Client: The target is LYR motif-containing protein 9: MAPLPGAELVQRPLQLYRYLLRCCQQLPTKGIQQHYKHAVRQSFRVHSDEDNPERIQQIIKRAIEDADWIMNKLRMVPVEEATSQLLPSSRS

The starting nanobody is: QLQLVESGGGLVQAGGSMRLSCAASGTDSDRPMGWHRQAPGKQRELVAKILLFGIFYDDSVKGRFTISRDNTKNTVYLQMNSLKVEDTAVYYCAAYREGTTEPGYWGQGTQVTVSS

Modelled complex:
Amino acid sequence: MAPLPGAELVQRPLQLYRYLLRCCQQLPTKGIQQHYKHAVRQSFRVHSDEDNPERIQQIIKRAIEDADWIMNKLRMVPVEEATSQLLPSSRS
Amino acid sequence: QLQLVESGGGLVQAGGSMRLSCAASGTDSDRPMGWHRQAPGKQRELVAKILLFGIFYDDSVKGRFTISRDNTKNTVYLQMNSLKVEDTAVYYCAAYREGTTEPGYWGQGTQVTVSS
Repeated sequence: MAPLPGAELVQRPLQLYRYLLRCCQQLPTKGIQQHYKHAVRQSFRVHSDEDNPERIQQIIKRAIEDADWIMNKLRMVPVEEATSQLLPSSRS
Repeated sequence: QLQLVESGGGLVQAGGSMRLSCAASGTDSDRPMGWHRQAPGKQRELVAKILLFGIFYDDSVKGRFTISRDNTKNTVYLQMNSLKVEDTAVYYCAAYREGTTEPGYWGQGTQVTVSS
């Protein structure tokens, strides 16, 4: 099941970017939202020079599946526990 | 065919550090991957998962363990710091099957033993 309506309309990288940011807005706290918005931006920078059409579609499918997994995992967690996911691993 | 090979396990004193590596072959470098562990008499549990655009940690390891990925080597790492006796387990690298949220591929596992 897609995390938000309209996943089936996502075919291009910019559409995916916008879709994922909409998904982030559904996360339970602003801190978690900012954490995953940052992760989305970084992933797009890492994959910015992909131009193989089949690879682009595979990445889009994976990104939507990842978003669904994250939203289900965090949506079912009390706000207090969900906030604990905000500790940045990169700072340690 | 997708294959995962773990390395880096062994014996370490409590409070110590250890780094596990998982070399992947037969898959691209952005496939979701994770580390699971199984202690004696326990079910295999998710420790950390690295996604296309996110990282998840189990609460028992937050602040102590760091998962990372080197896309150029198609390798995922688990840096384990401040190790505790309860971290003793066989650690398995996992890759996730397309279209599912469950692990579809596993490595052979590497033993991590934390002595007091």

Consultant: Every structure and binding effect here is predicted by computation, and none is measured in a laboratory.

Client: What happens on changing the binder's phenylalanine 53 to glycine, in CDR2, numbering sequentially along each chain?

Consultant: The modelled interaction gets weaker. The parent's ring nestles among target Leu20, Val40, Ala63, Asp66, Ala67 and Ile70. Glycine presumably leaves this largely hydrophobic pocket empty, and the mutant cannot be placed reliably.

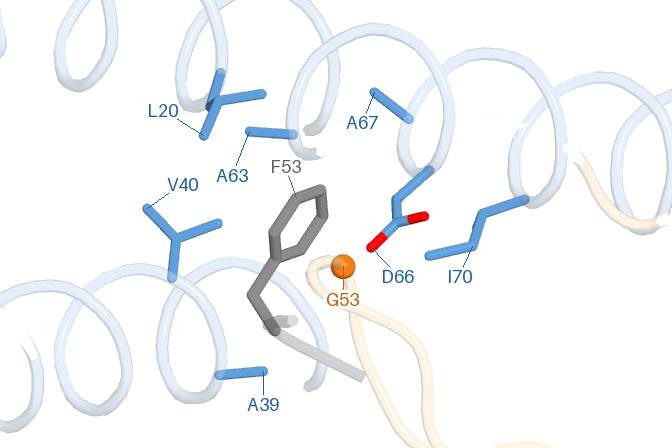
Phenylalanine 53 to glycine, overlaid on the parent's pose, with the old side chain gray, the new residue orange and target residues including Leu20, Val40 and Ile70 blue. Here and below, any dashes link polar atoms that lie close in one sampled model; only those that persist from model to model count as bonds in the text.

Client: And glycine 54 to tyrosine in CDR2, with threonine 101 to valine in CDR3?

Consultant: The pair is computed to be unfavorable. Gly54 grazes target Tyr36 and Ala39, while Thr101 rests on target Trp69. Tyrosine may crowd that spot, but the mutant's pose is uncertain and neither edit is isolated.

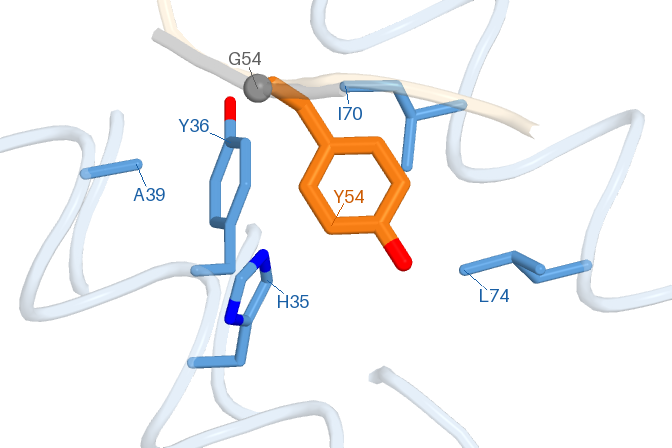
Glycine 54 to tyrosine, near target His35, Tyr36 and Ala39.

Client: What about glutamate 98 to leucine, in CDR3?

Consultant: It gives a poorer predicted binder, with no dependable pose. Glu98 hydrogen-bonds to target Gln58 and forms a salt bridge with Arg62. Leucine can do neither, which may outweigh removing a negative charge near target Glu65.

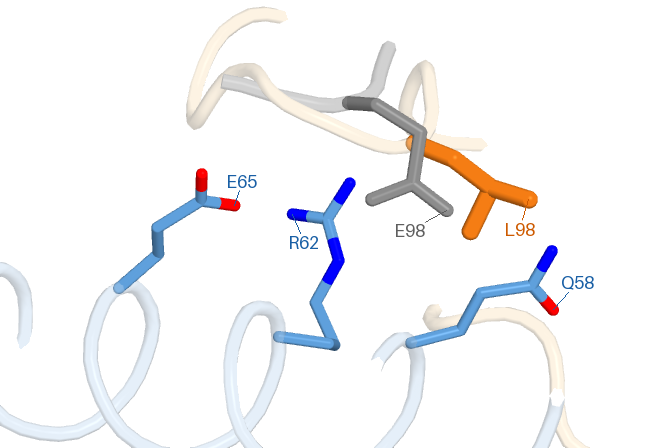
Glutamate 98 to leucine, with target Gln58, Arg62 and Glu65.

Client: Phenylalanine 56 to glycine plus tyrosine 57 to alanine, both in CDR2?

Consultant: These edits are predicted to destabilize the complex. Phe56 lies against target Trp69 and Lys73, whereas Tyr57 only brushes Gln85. Lost packing at 56 is a plausible cause, though the mutant's placement is unresolved.

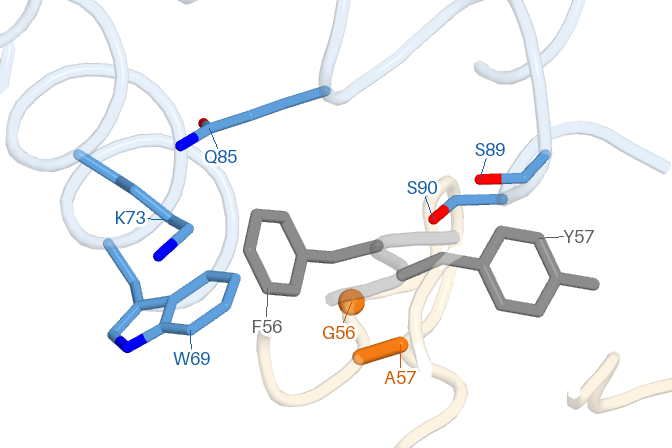
Phenylalanine 56 to glycine and tyrosine 57 to alanine, with target Trp69, Lys73 and Gln85.

Client: How about phenylalanine 56 to valine with threonine 101 to isoleucine?

Consultant: The modelled interaction weakens, and no clear pose emerges. Both original residues touch target Trp69. Both replacements are hydrophobic, which suggests that this surface also needs the right shape.

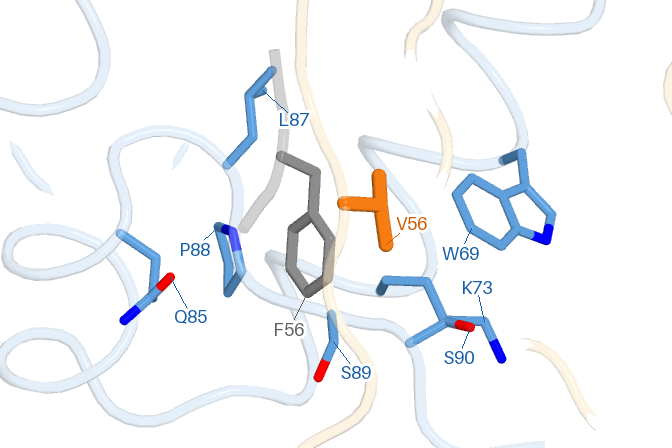
Phenylalanine 56 to valine, near target Trp69 and Lys73.

Client: Phenylalanine 53 to glutamine?

Consultant: That is computed to be unfavorable. The pose is uncertain, but a polar amide probably substitutes poorly for a ring among target Leu20, Val40 and Ile70, whose side chains offer no hydrogen bonds.

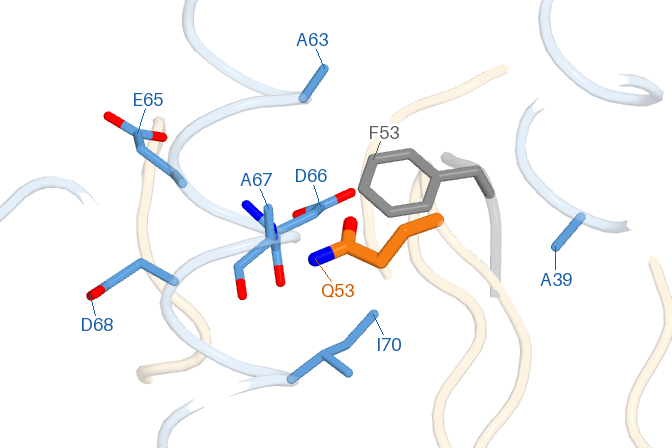
Phenylalanine 53 to glutamine, overlaid on the parent's pose beside target Ala63, Asp66 and Ile70.

Client: What of phenylalanine 56 to asparagine with glycine 99 to aspartate, in CDR3?

Consultant: This mutant is a poorer predicted binder, so the starting design remains the parent. It removes the ring from target Trp69 and Lys73, and adds an acid where Gly99's backbone bonds to target Glu65. Lost packing or repulsion could matter, but there is no trustworthy pose to consult.

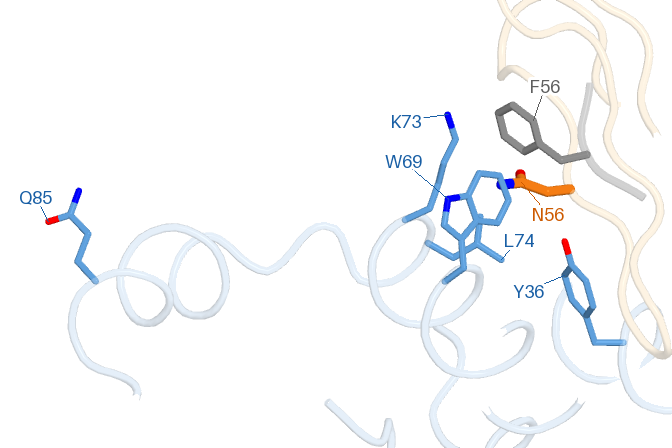
Phenylalanine 56 to asparagine, with target Trp69, Lys73 and Leu74.

Client: Isoleucine 55 to proline in CDR2, with threonine 101 to glycine?

Consultant: The modelled interaction gets far stronger, and this becomes the parent. Ile55's backbone bond to target Tyr36 and Thr101's contact with Trp69 disappear, and neither replacement touches the target consistently. Elsewhere, binder Asp30 gains a hydrogen bond to target His47, while binder Leu52 and Phe53 gain packing against Arg62 and Ser43, respectively. Rigid proline and flexible glycine may reseat the loops, but their contributions cannot be separated.

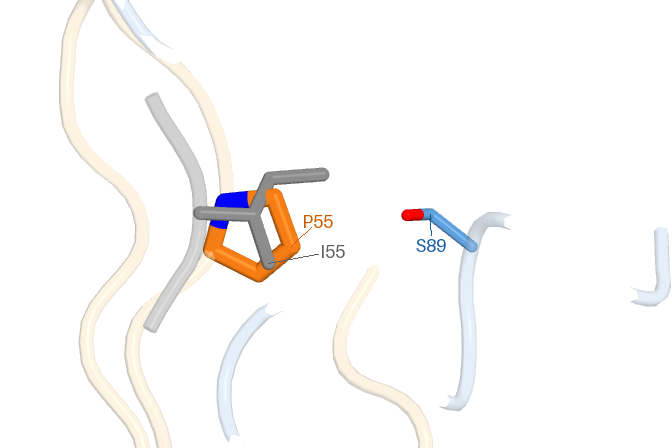
Isoleucine 55 to proline, with target Ser89.

Client: Phenylalanine 56 to tyrosine, with arginine 97 to proline in CDR3?

Consultant: Together they are predicted to destabilize the complex. Tyrosine keeps target Trp69 and Lys73 but loses Leu74, which Phe56 reaches in this parent. Position 97 has no lasting contact either way. Binder Asp28 gains a hydrogen bond to target Gln58, and Glu98 a salt bridge to Lys61, so reduced packing or a constrained loop may outweigh those gains.

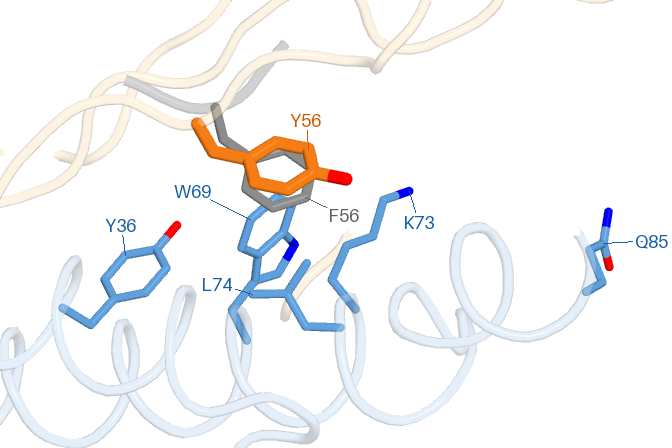
Phenylalanine 56 to tyrosine, beside target Trp69, Lys73 and Leu74.

Client: In CDR1, aspartate 28 to glutamate and aspartate 30 to glutamine?

Consultant: Predicted binding is essentially unchanged, and the parent stays. Both positions lose their salt bridges to target Arg55 and Arg62, and the His47 bond goes, as does binder Glu98's bridge. Meanwhile, binder Pro32 settles against Arg62, and binder Arg31 no longer sits near that like charge. The bridges therefore seem replaceable.

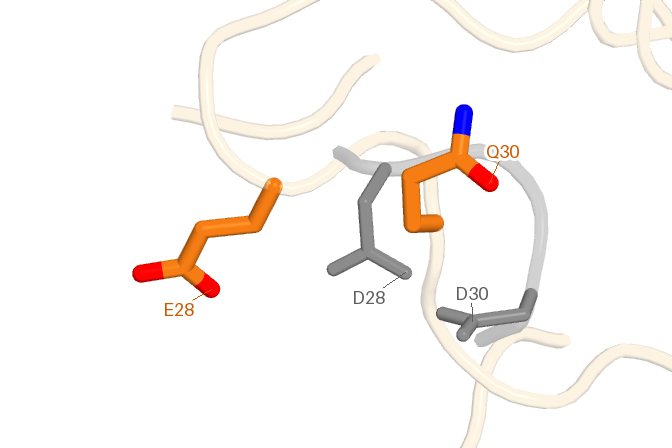
Aspartate 28 to glutamate and aspartate 30 to glutamine, with the parent overlaid on the new pose and no target residue close enough to draw.

Client: Aspartate 30 to tryptophan and glutamate 98 to tryptophan?

Consultant: That is computed to be strongly unfavorable. Trp30 lies against target His47, Arg55 and Ile59, and Trp98 against Arg62, but both positions give up salt bridges. Binder Asp28 and Leu52 also lose their Arg62 contacts, although Ile50's backbone gains one. Two bulky rings probably disturb this charged patch.

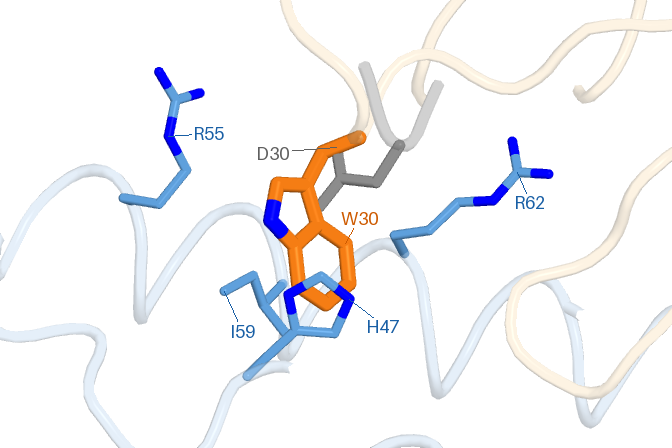
Aspartate 30 to tryptophan, with target His47, Arg55, Ile59 and Arg62.

Client: And aspartate 30 to tryptophan with tyrosine 57 to asparagine?

Consultant: It is a far poorer predicted binder, without a reliable pose. Tryptophan cannot reproduce Asp30's salt bridges, while Tyr57 has no persistent contact to lose. Bulk at 30 is again a suspect, though never tested alone.

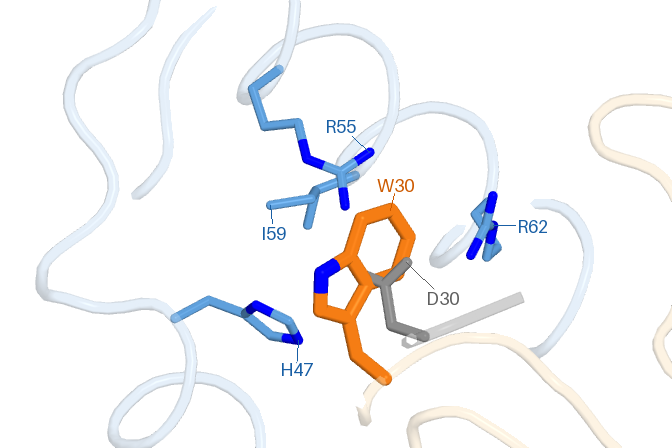
Aspartate 30 to tryptophan, near target His47, Arg55 and Arg62.

Client: Aspartate 30 to threonine, with leucine 51 to glycine in CDR2?

Consultant: This pair is predicted to stabilize the complex, and both edits carry forward. Thr30 trades the salt bridges for packing against target His47 and Ile59 and a hydrogen bond to Arg62. Leu51 covers target Asp66, Trp69 and Ile70, whereas glycine just skims Asp66. Binder Phe53 leaves target Ala39, Ser43 and Ala63, reaches Cys23 and Cys24, and bonds to Asp66 through its backbone. Removing leucine may let the ring sit deeper.

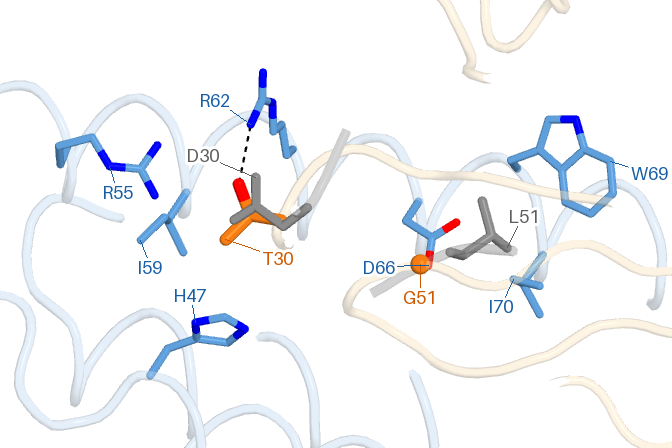
Aspartate 30 to threonine and leucine 51 to glycine, with target His47, Ile59, Arg62 and Asp66.

Client: Lysine 49 to phenylalanine and leucine 52 to asparagine, in CDR2?

Consultant: The modelled interaction gets much weaker. Lys49 leans on target Trp69. Leu52 fits against target Ile59, Arg62 and Ala63, with backbone bonds to Ser43 and Asp66. Polar asparagine may unsettle that anchor, but the pose is doubtful and either edit could contribute.

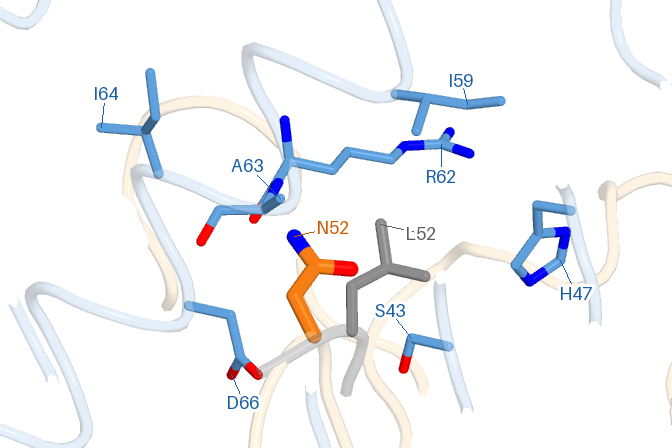
Leucine 52 to asparagine, overlaid on the parent's pose near target Ser43, Ile59 and Asp66.

Client: Phenylalanine 53 to aspartate?

Consultant: This is predicted to destabilize the complex greatly. The ring's pocket contacts vanish, aspartate finds no stable partner, and the binder adopts another pose. Burying a charge among hydrophobic residues is probably too costly.

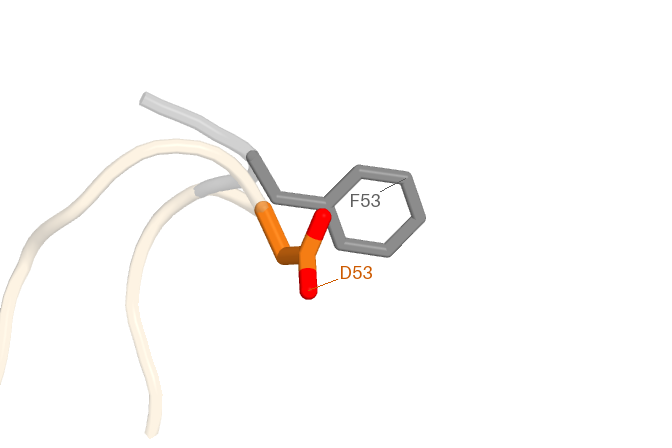
Phenylalanine 53 to aspartate, with the parent overlaid on the new pose and no target residue within drawing range.

Client: Glycine 51 to isoleucine with phenylalanine 53 to leucine?

Consultant: The result is a much poorer predicted binder. Ile51 restores packing against target Asp66 and Ile70, but Leu53 reaches only Val40 and Ile70, losing Leu20, Cys23 and Cys24 among others. The backbone bond that Pro55 makes to target Tyr36 in this parent also goes. Leucine may be too small for the pocket, or isoleucine may obstruct entry.

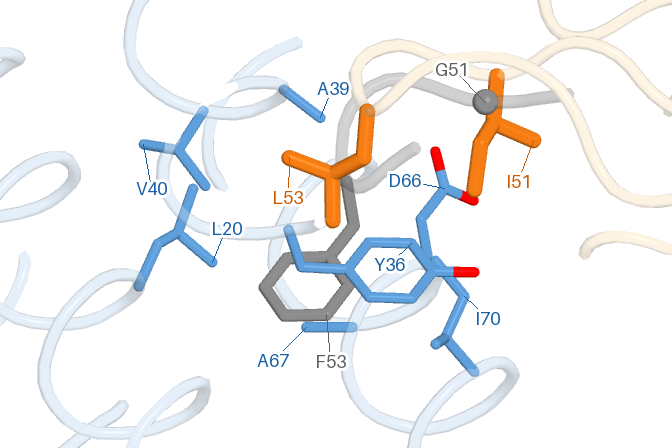
Glycine 51 to isoleucine and phenylalanine 53 to leucine, with target Leu20, Val40, Asp66 and Ile70.

Client: Tyrosine 57 to methionine with glutamate 98 to lysine?

Consultant: The combination is computed to be highly unfavorable. Tyr57 has no regular partner, but Glu98 pairs with target Arg62, which lysine would plausibly repel. With two edits and no settled pose, that remains an inference.

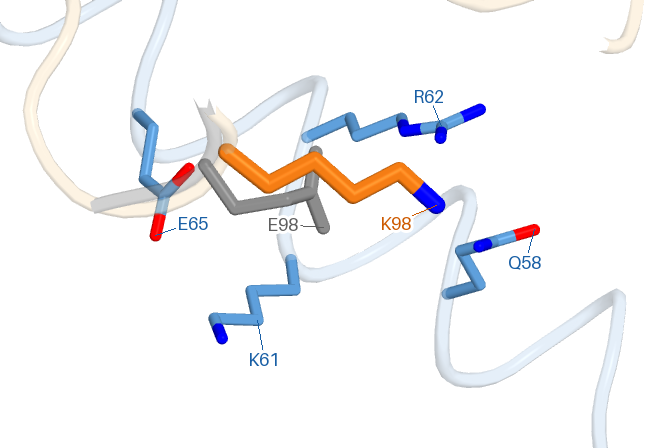
Glutamate 98 to lysine, overlaid on the parent's pose beside target Lys61, Arg62 and Glu65.

Client: Tyrosine 57 to leucine?

Consultant: The modelled interaction gets stronger, and the edit is kept. Neither residue touches the target consistently, so the contacts do not explain the gain.

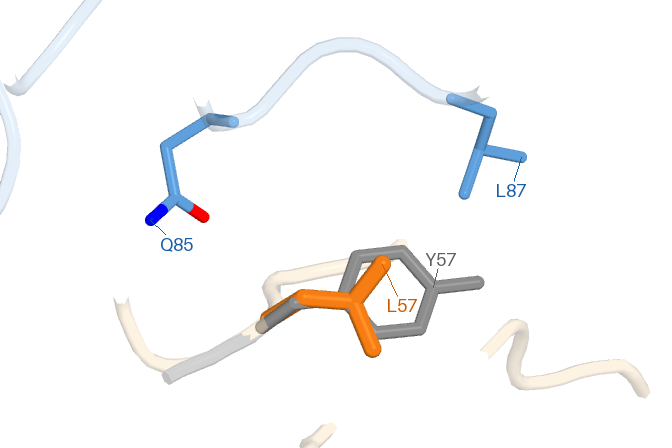
Tyrosine 57 to leucine, with target Gln85 and Leu87.

Client: Which design comes out best overall?

Consultant: The one carrying Thr30, Gly51, Pro55, Leu57 and Gly101, a far better predicted binder than the start, with a confidently modelled interface: QLQLVESGGGLVQAGGSMRLSCAASGTDSTRPMGWHRQAPGKQRELVAKIGLFGPFLDDSVKGRFTISRDNTKNTVYLQMNSLKVEDTAVYYCAAYREGTGEPGYWGQGTQVTVSS

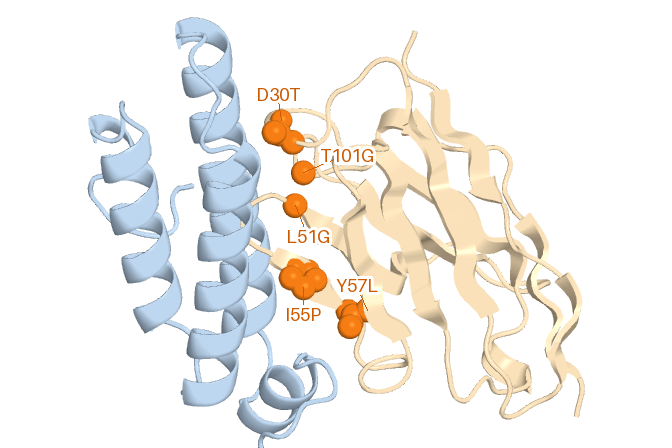
The whole final complex, with the target pale blue, the binder pale orange and side chains that differ from the start as orange spheres.

Client: So what does this target want from a binder?

Consultant: The predictions favor phenylalanine at binder position 53, filling the hydrophobic pocket between the target's helices. Around it, they favor keeping Leu52 for its packing and backbone bonds, with Phe56 and Lys49 against target Trp69. Near target Arg62, they favor an acid at 98 and a small polar residue at 30. Leucine is preferred at 57, while Thr30 with Gly51, and Pro55 with Gly101, are supported only as pairs.

They disfavor glycine, polar or charged replacements at 53 and leucine at 98. On the less certain evidence of paired edits, they also disfavor tryptophan at 30, asparagine at 52, smaller residues at 56, and bulk or positive charge at 98.